User: An arginine on a loop of the target stands out at this site, ringed by side chains from both chains of an antibody Fv. The target is a T9SS type A sorting domain-containing protein from a candidate division WOR-3 bacterium, possibly just one domain of it.

Target: MPPEIYPNPAKTYCAIRLLPTADRQSALGGLKIFNVSGKLIKEVALTGTDREIKISLKGINPGIYFLRLGTETKKFLVVKKGSHPI

Starting Fv: VH: QVQLQESGPGLVKPSETLSLTCTVSGYSISDGPHWGWIRQPPGKGLEWIGSIDGSERTDYNPSLKTRVTISVDTSKNQFSLKLSSVTAADTAVYYCARVPYTEKGDYGINHNAFDIWGQGTMVTVSS VL: QSALTQPPSASGSPGQSVTISCTGTSSDIYYYDSFSWYQQHPGKAPKLMIYEVSKRPSGVPDRFSGSKSGNTASLTVSGLQAEDEADYYCSSVNSGDNYVFGGGTKLTVL

A model of the two together, with the target as the first chain:
Amino acid sequence: MPPEIYPNPAKTYCAIRLLPTADRQSALGGLKIFNVSGKLIKEVALTGTDREIKISLKGINPGIYFLRLGTETKKFLVVKKGSHPI
Amino acid sequence: QVQLQESGPGLVKPSETLSLTCTVSGYSISDGPHWGWIRQPPGKGLEWIGSIDGSERTDYNPSLKTRVTISVDTSKNQFSLKLSSVTAADTAVYYCARVPYTEKGDYGINHNAFDIWGQGTMVTVSS
Amino acid sequence: QSALTQPPSASGSPGQSVTISCTGTSSDIYYYDSFSWYQQHPGKAPKLMIYEVSKRPSGVPDRFSGSKSGNTASLTVSGLQAEDEADYYCSSVNSGDNYVFGGGTKLTVL
Repeated sequence: MPPEIYPNPAKTYCAIRLLPTADRQSALGGLKIFNVSGKLIKEVALTGTDREIKISLKGINPGIYFLRLGTETKKFLVVKKGSHPI
Repeated sequence: QVQLQESGPGLVKPSETLSLTCTVSGYSISDGPHWGWIRQPPGKGLEWIGSIDGSERTDYNPSLKTRVTISVDTSKNQFSLKLSSVTAADTAVYYCARVPYTEKGDYGINHNAFDIWGQGTMVTVSS
Repeated sequence: QSALTQPPSASGSPGQSVTISCTGTSSDIYYYDSFSWYQQHPGKAPKLMIYEVSKRPSGVPDRFSGSKSGNTASLTVSGLQAEDEADYYCSSVNSGDNYVFGGGTKLTVL
């Protein structure tokens, strides 16, 4: 199953745990982050056998984002540094 | 040089709470690594208790999950273990250890192994 | 009952090679390439010798090597020396995101 994104809300980074079998095939297409308008914000080429990937959100505005890995998509919230999550 | 050191009472009475602290020097605990607790009963093998990361997300061994709390204190650069309702079966050497973090360009990874260990502290559960 | 199966003992003479096996189920080794090996001398903390199946941390001699085939990881110690006498534990990450350890192998240098 696709992993949870954490922390959520995220401030300066987000992390995702990868499932070995499904995520290895998805890693051929990389990991992508989109905003609510569908604009590609970040793309990470995965080469690893890693269980957990941490992605910097530096320079990314607060808002709702979508992380895509293969056919799986997860919504997450980016908040300002020092903001209190709801 | 990164160093980890366990501290806490070496003797705990049955039914009470075992409480240990790991002090990390030479590295900020709020950075990328995960921080784990592993125990070893006398003459026995290693058992992972749980881990915590910089976002304070925890993972616990299912066999212990109802009795375990792992937490961080970033102001003291420490992480802690509490194990409630102890019995003689909880007598062991307790280790804290690090899962290292490596940056790979656009992302970072945590490895699936403990590269730096504390020296261990013996905790005996006895009346 | 350890999640990973290791022989309880292994032995070799100085200069020889010894291989220690570590076998799990698919659920015990769910994350491919998550095998690691630890050396533990009596009264000491474990020391990481191999991670990600075959990688050595800085400071670990190249006479320690790791491999896997299917659900079995292997630690090979070549050029066996007296200080290699210790307990050796394998580890992996299972389908529940838990670290699991083998029961350990006591390596004796004859």

How do they fit together?

Reply: The structures and outcomes here are all computed, and none of these binders has been made or tested. Numbering runs sequentially along each chain. Binder residues are marked VH or VL, and the rest belong to the target.

That arginine is R51, met by VH N112 and by VL Y31, V93, D97 and Y99. It leads into a strand, E52 to S56, that CDR-H3 lies against. Each trial edits the template, meaning the best design so far.

User: VH S55, in CDR-H2, rests against P7. Does VH S55R help or hurt?

Reply: It hurts, in the prediction. The variant has no reliable docked arrangement, so contacts cannot explain why.

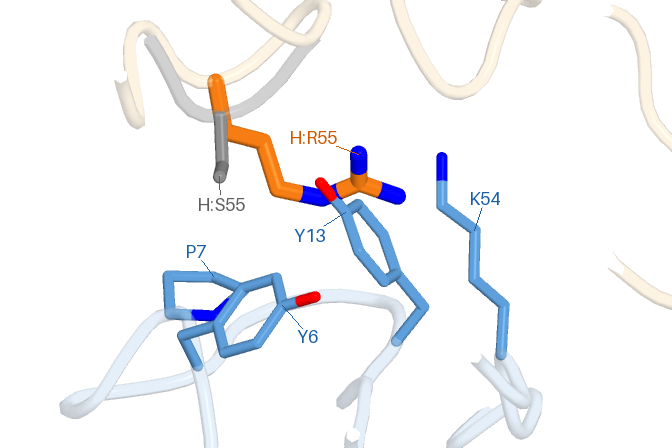
VH S55R, laid onto the earlier pose near Y6, P7, Y13 and K54, with the old side chain gray, the new one orange and target residues blue. Throughout, dashed lines are the polar contacts of just the one model drawn; the text counts only contacts that most of the models share.

User: VH G108, in CDR-H3, hydrogen-bonds backbone to backbone with K54. What is your best estimate for VH G108K?

Reply: It weakens binding, by this estimate. No dependable pose emerges, though a positive charge beside K54 is a plausible liability.

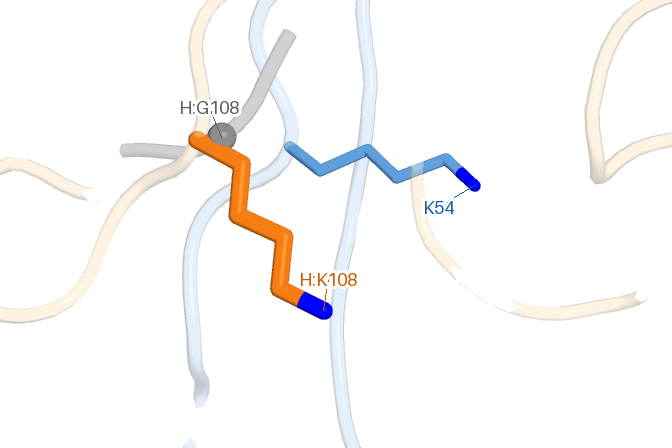
VH G108K beside K54.

User: VL D97, in CDR-L3, forms salt bridges with R17 and R51. Is the interaction likely to be reinforced by VL D97V?

Reply: No, it is predicted to be undermined. The variant's placement is uncertain, but valine cannot balance the arginines' charge, which probably matters.

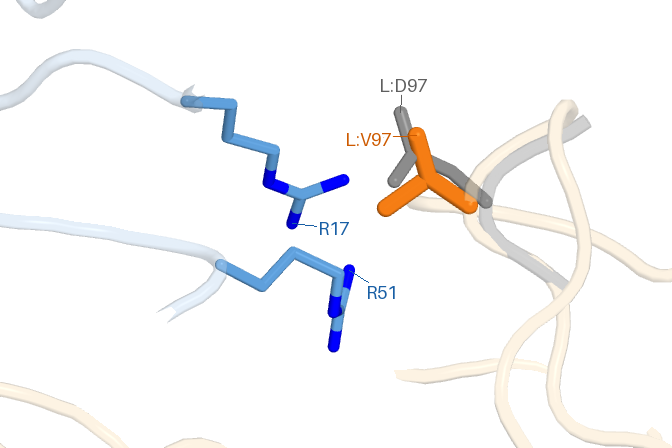
VL D97V, laid onto the earlier pose, with R17 and R51.

User: Nearby, VL Y99 hydrogen-bonds to R51. Does VL Y99L help or hurt?

Reply: Neither, as modelled, so the template stays. Leucine makes no lasting target contact. New hydrogen bonds may compensate, from VH H34 and VH N110 to K54 and from the VL D97 backbone to R51.

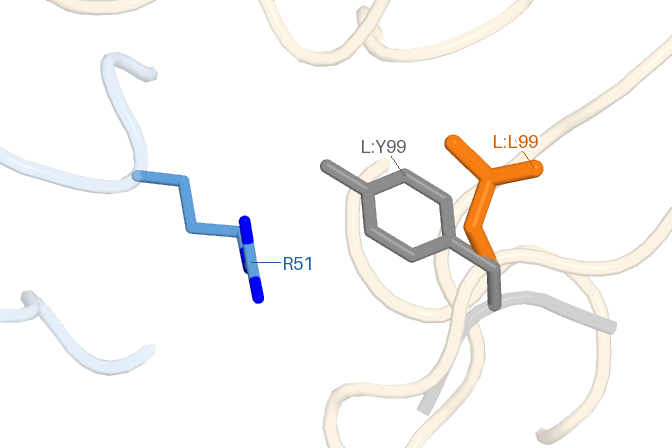
VL Y99L near R51.

User: VH N110, in CDR-H3, only grazes E52. Would you estimate that VH N110R strengthens, weakens or preserves binding?

Reply: It strengthens it, by this estimate, and the variant becomes the template. The arginine packs against E52, forms a salt bridge with it and pairs with its backbone. That grip seems to outweigh having the like charges of R17 and R51 close by. Elsewhere, VH D31 gains a backbone hydrogen bond to K54 and VH S55 a hydrogen bond to Y13, while VL D33 eases off T49.

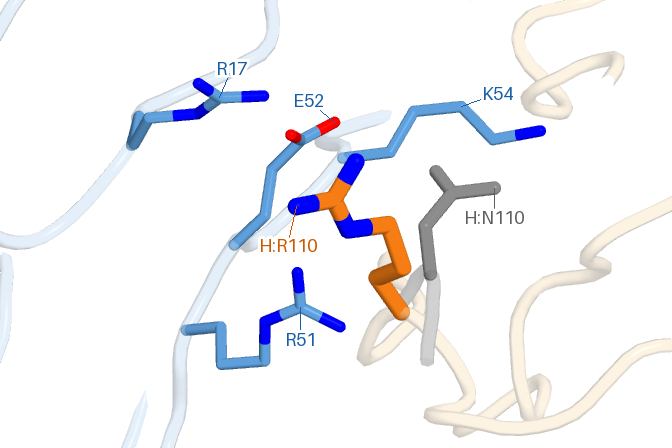
VH N110R with R17, R51, E52 and K54.

User: VH Y101 now hydrogen-bonds to E52 and lies against E52 and K54, and VH G108 still pairs with the K54 backbone. Are VH Y101F and VH G108W together likely to reinforce the interaction?

Reply: Yes, it is predicted to be reinforced, and both edits enter the template. Phenylalanine keeps the packing without the hydrogen bond. Tryptophan keeps the backbone pairing and covers K54 and S56, though VL D97 loses its salt bridge to R17. Aromatic rings suit the long hydrocarbon stretch of a lysine, which may explain the gain, but neither edit can be credited alone.

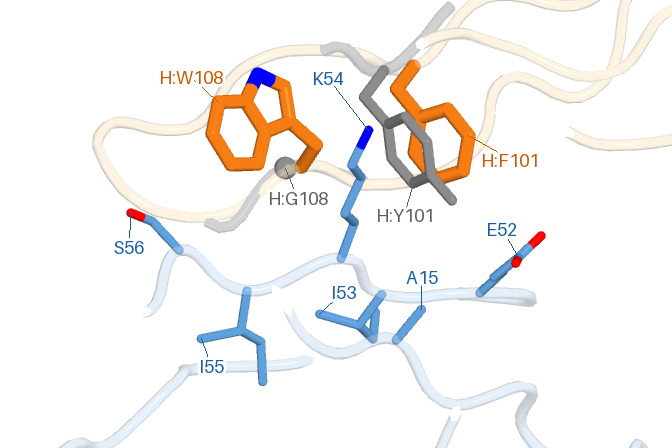
VH Y101F and VH G108W along E52, I53, K54, I55 and S56.

User: VL D33, in CDR-L1, just brushes T49. Does VL D33E help or hurt?

Reply: Neither, by prediction, and it is not kept. The longer glutamate does settle against T49, but touching a neutral loop residue apparently adds little.

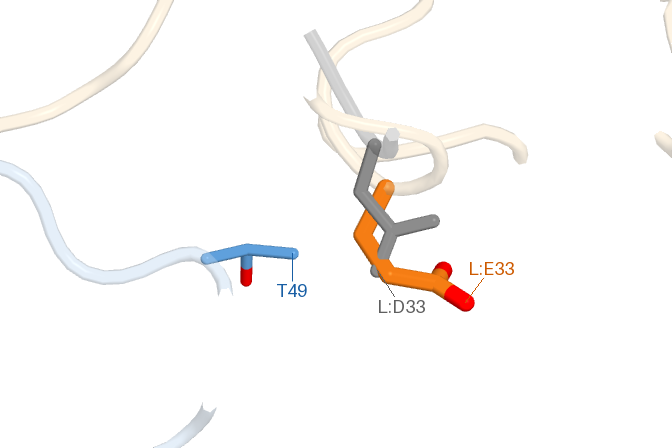
VL D33E beside T49.

User: VH R110 packs against R51 and holds E52 by both salt bridge and backbone, with R17 and R51 as like-charged neighbours. What is your estimate for VH R110F?

Reply: Weaker binding, by this estimate. Phenylalanine retains the backbone bond and touches E52 and K54, but the salt bridge is gone. VH F101 also loses its hold on those residues, and VL Y31 leaves T49. Since arginine outperforms both asparagine and phenylalanine, charge pairing with E52 seems to count for more than bulk.

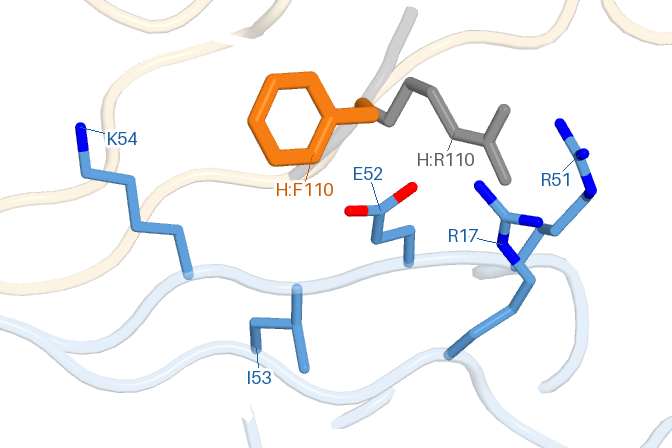
VH R110F with R17, R51, E52, I53 and K54.

User: In CDR-H3, VH D106 has a salt bridge to K42 and a backbone bond to S56, while VH Y107 covers V44, I53 and I55. Is the interaction likely to be reinforced by VH D106R with VH Y107L?

Reply: No, it is predicted to be badly undermined. Arginine finds no stable partner, leucine reaches only V44, and VH I109 leaves D50. New CDR-H2 contacts with Y6 do not make up for this. Reversing the charge facing K42 and uncovering a hydrophobic patch could each be costly, and this trial cannot separate them.

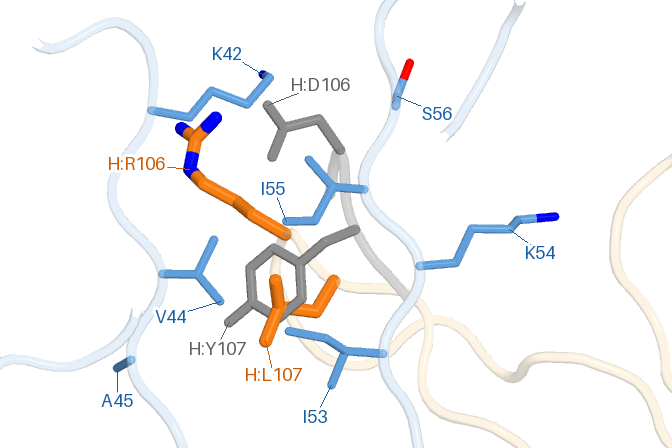
VH D106R and VH Y107L with K42, V44, I53, I55 and S56.

User: VH W108 pairs with the K54 backbone and lies over K54 and S56, and VH I109 touches D50 and I53. Do VH W108I and VH I109D together help or hurt?

Reply: They hurt greatly, in the prediction, and leave no trustworthy pose. An aspartate beside D50 and the hydrophobic I53 looks unfavorable, but the blame cannot be assigned from this pair.

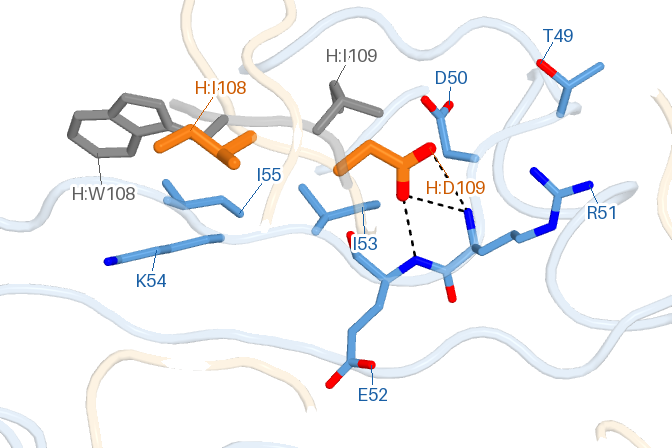
VH W108I and VH I109D along the stretch from T49 to I55.

User: Then take VH W108I alone, replacing that same tryptophan over K54 and S56. What is your estimate?

Reply: Much weaker binding, by this estimate, so the aspartate is not needed for a large loss. Isoleucine keeps the K54 contacts but misses S56. VH D106 lets go of K42 and S56, and VH Y107 shifts from I55 toward L46 and D50, where VH K104 gains a salt bridge. The broad ring may seat this whole loop in a way that a side chain branched next to the backbone cannot.

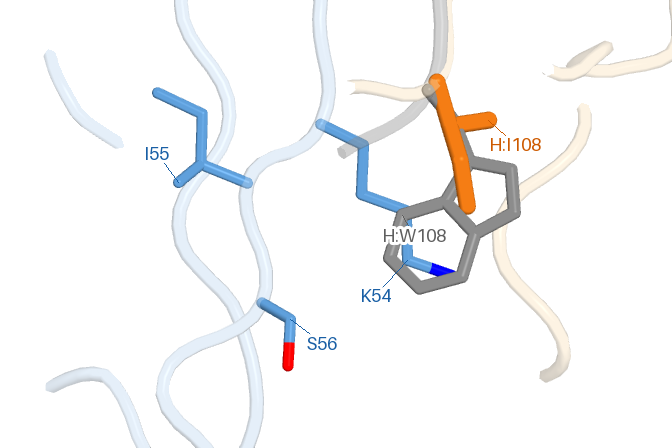
VH W108I with K54, I55 and S56.

User: In the present template, VH S55 only skims Y6, P7 and Y13. Is VH S55R likely to reinforce the interaction here?

Reply: Yes, it is predicted to, and the edit joins the template. The arginine lies against Y6, which VH R57 gives up. VL D97 regains its salt bridge to R17, while VH D31 loses its bond to K54. Arginine often packs well on an aromatic ring, but the same edit was unfavorable in the starting design, so the benefit presumably depends on the intervening CDR-H3 edits.

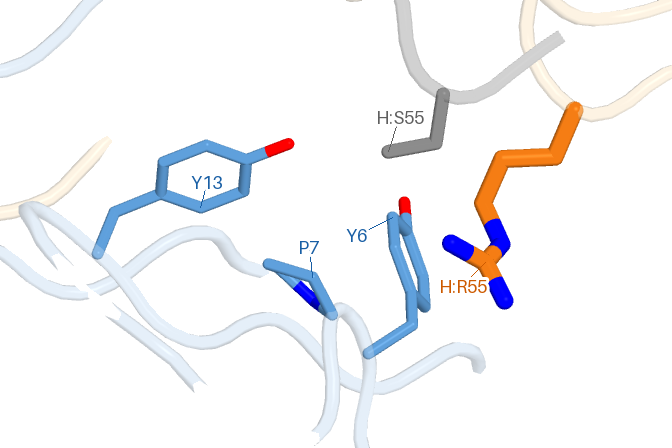
VH S55R near Y6, P7 and Y13.

User: VH G32, in CDR-H1, is now scarcely in contact with K54. Does VH G32Y help or hurt?

Reply: It hurts a great deal, as modelled. Tyrosine packs against K54, and VL Y30 loses touch with T21. These small changes do not account for so large a drop.

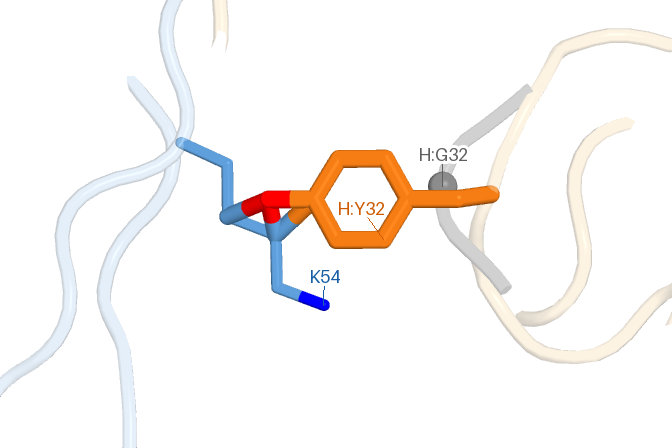
VH G32Y beside K54, with the old binder laid onto the new pose.

User: VL Y99 now both hydrogen-bonds to R51 and packs against it. What would you estimate for VL Y99V?

Reply: It weakens binding, by this estimate. Valine has no lasting target contact, although VH D31 recovers its backbone bond to K54. Leucine also lost R51 yet was tolerated in the starting design. Either valine fills the space less well, or the tyrosine matters more in this template.

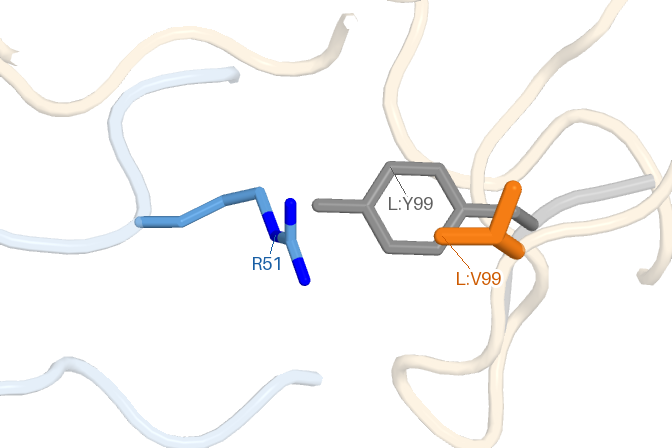
VL Y99V near R51.

User: VH S30, in CDR-H1, has no regular contact with the target, and VH G32 grazes K54. Is the interaction likely to be reinforced by VH S30T with VH G32Y?

Reply: No, it is predicted to be severely undermined. Threonine stays clear of the target, while tyrosine reaches Y6, P7, Y13 and K54. The result resembles VH G32Y alone, so the tyrosine is the likely cause despite its wider contacts.

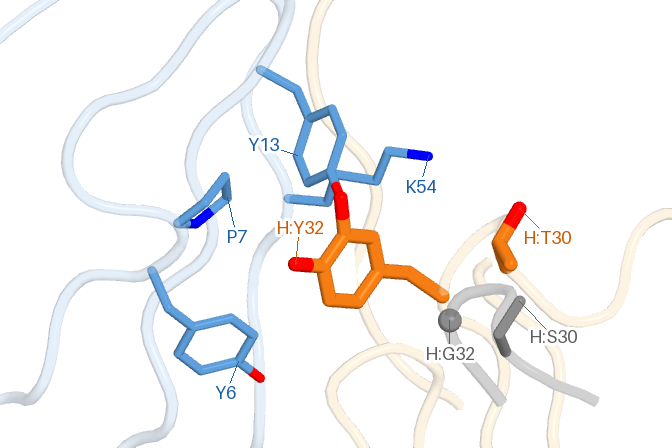
VH S30T and VH G32Y with Y6, P7, Y13 and K54.

User: Does VH S30T by itself, at that same non-contacting position, help or hurt?

Reply: Neither, by prediction, and the template is unchanged. Threonine still does not engage the target. VH Y107 slips off I53 and VL Y30 off T21 at no evident cost, which supports blaming the tyrosine in the pair.

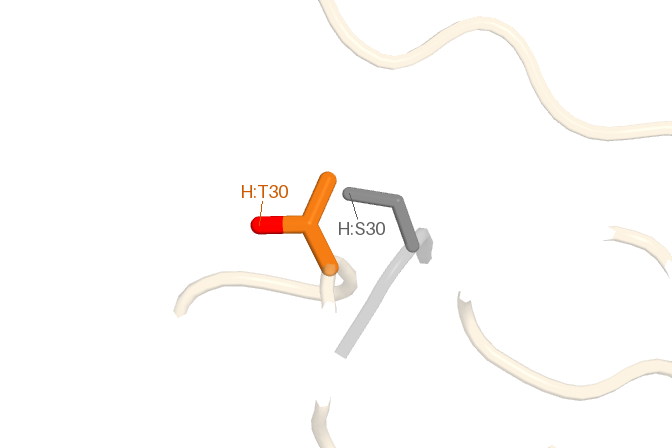
VH S30T, with no target residue near enough to be drawn.

User: VH P33, also in CDR-H1, makes no steady contact either. What is your best estimate for VH P33G?

Reply: Weaker binding, by this estimate. Glycine is likewise out of contact. VH R110 stops packing against R51, and VH D31 bonds to K54 again. The effect is probably indirect, with rigid proline holding a loop shape that flexible glycine does not.

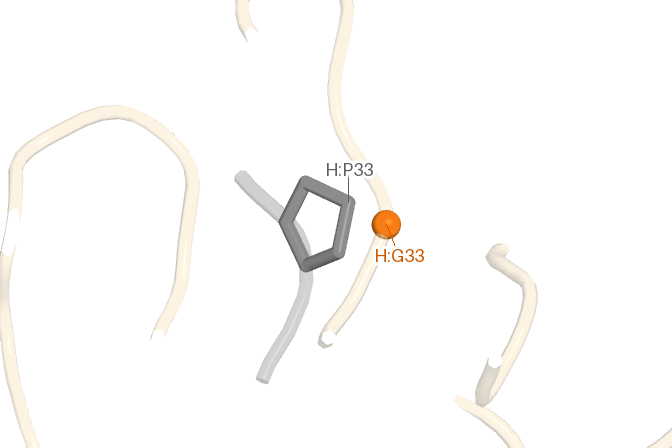
VH P33G, with no target residue close enough to show.

User: VH H111, in CDR-H3, makes a backbone hydrogen bond to R51, and VH G32 lightly touches K54. Is VH G32Y with VH H111N likely to reinforce the interaction?

Reply: No, it is predicted to be left about as is, and neither edit is kept. Asparagine only grazes R51, while tyrosine packs against K54 and adds a backbone hydrogen bond to it. VH D31 gains a bond to K54 and VH Y107 one to A45, but packing on R51, P20 and T21 thins. Compared with VH G32Y alone, VH H111N appears to offset the penalty, perhaps by letting the loops resettle. Its effect without the tyrosine is unknown.

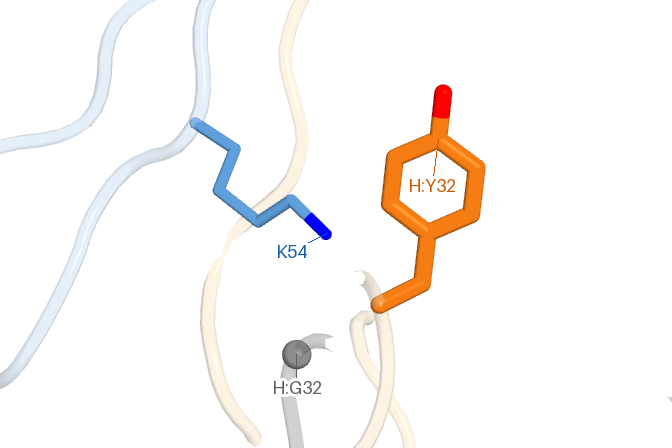
VH G32Y beside K54.

User: Which design comes out best overall?

Reply: The template carrying VH S55R, Y101F, G108W and N110R, with VL unchanged. It is predicted to bind far better than the start, with moderate confidence in the modelled interface.

Final Fv: VH: QVQLQESGPGLVKPSETLSLTCTVSGYSISDGPHWGWIRQPPGKGLEWIGSIDGRERTDYNPSLKTRVTISVDTSKNQFSLKLSSVTAADTAVYYCARVPFTEKGDYWIRHNAFDIWGQGTMVTVSS VL: QSALTQPPSASGSPGQSVTISCTGTSSDIYYYDSFSWYQQHPGKAPKLMIYEVSKRPSGVPDRFSGSKSGNTASLTVSGLQAEDEADYYCSSVNSGDNYVFGGGTKLTVL

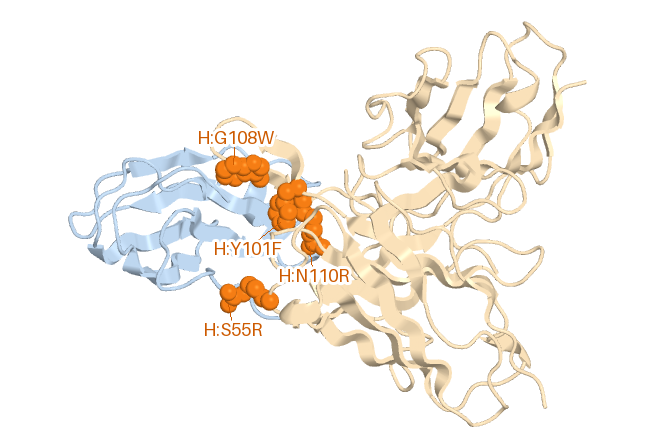
The final complex, with the target pale blue, the binder pale orange and side chains that differ from the start as orange spheres.

User: So what does this target want from a binder?

Reply: The predictions favor a CDR-H3 that pairs with the backbone of the E52 to S56 strand and matches its side chains. That means arginine at VH 110 for E52 and tryptophan at VH 108 over K54 and S56, with VH F101 alongside. They also favor keeping the acidic VH D106 facing K42 and the aromatic VH Y107 over V44, I53 and I55, though these were only edited together.

Around R51, they favor an acid at VL 97, which also serves R17, and tyrosine over valine at VL 99. Arginine at VH 55 suits Y6, but is favored only with the edited CDR-H3.

They disfavor lysine or isoleucine at VH 108, phenylalanine at VH 110, glycine in place of VH P33, and tyrosine at VH 32 unless VH H111N accompanies it. Added contact alone does not ensure better predicted binding, and an edit needs judging afresh when the template changes.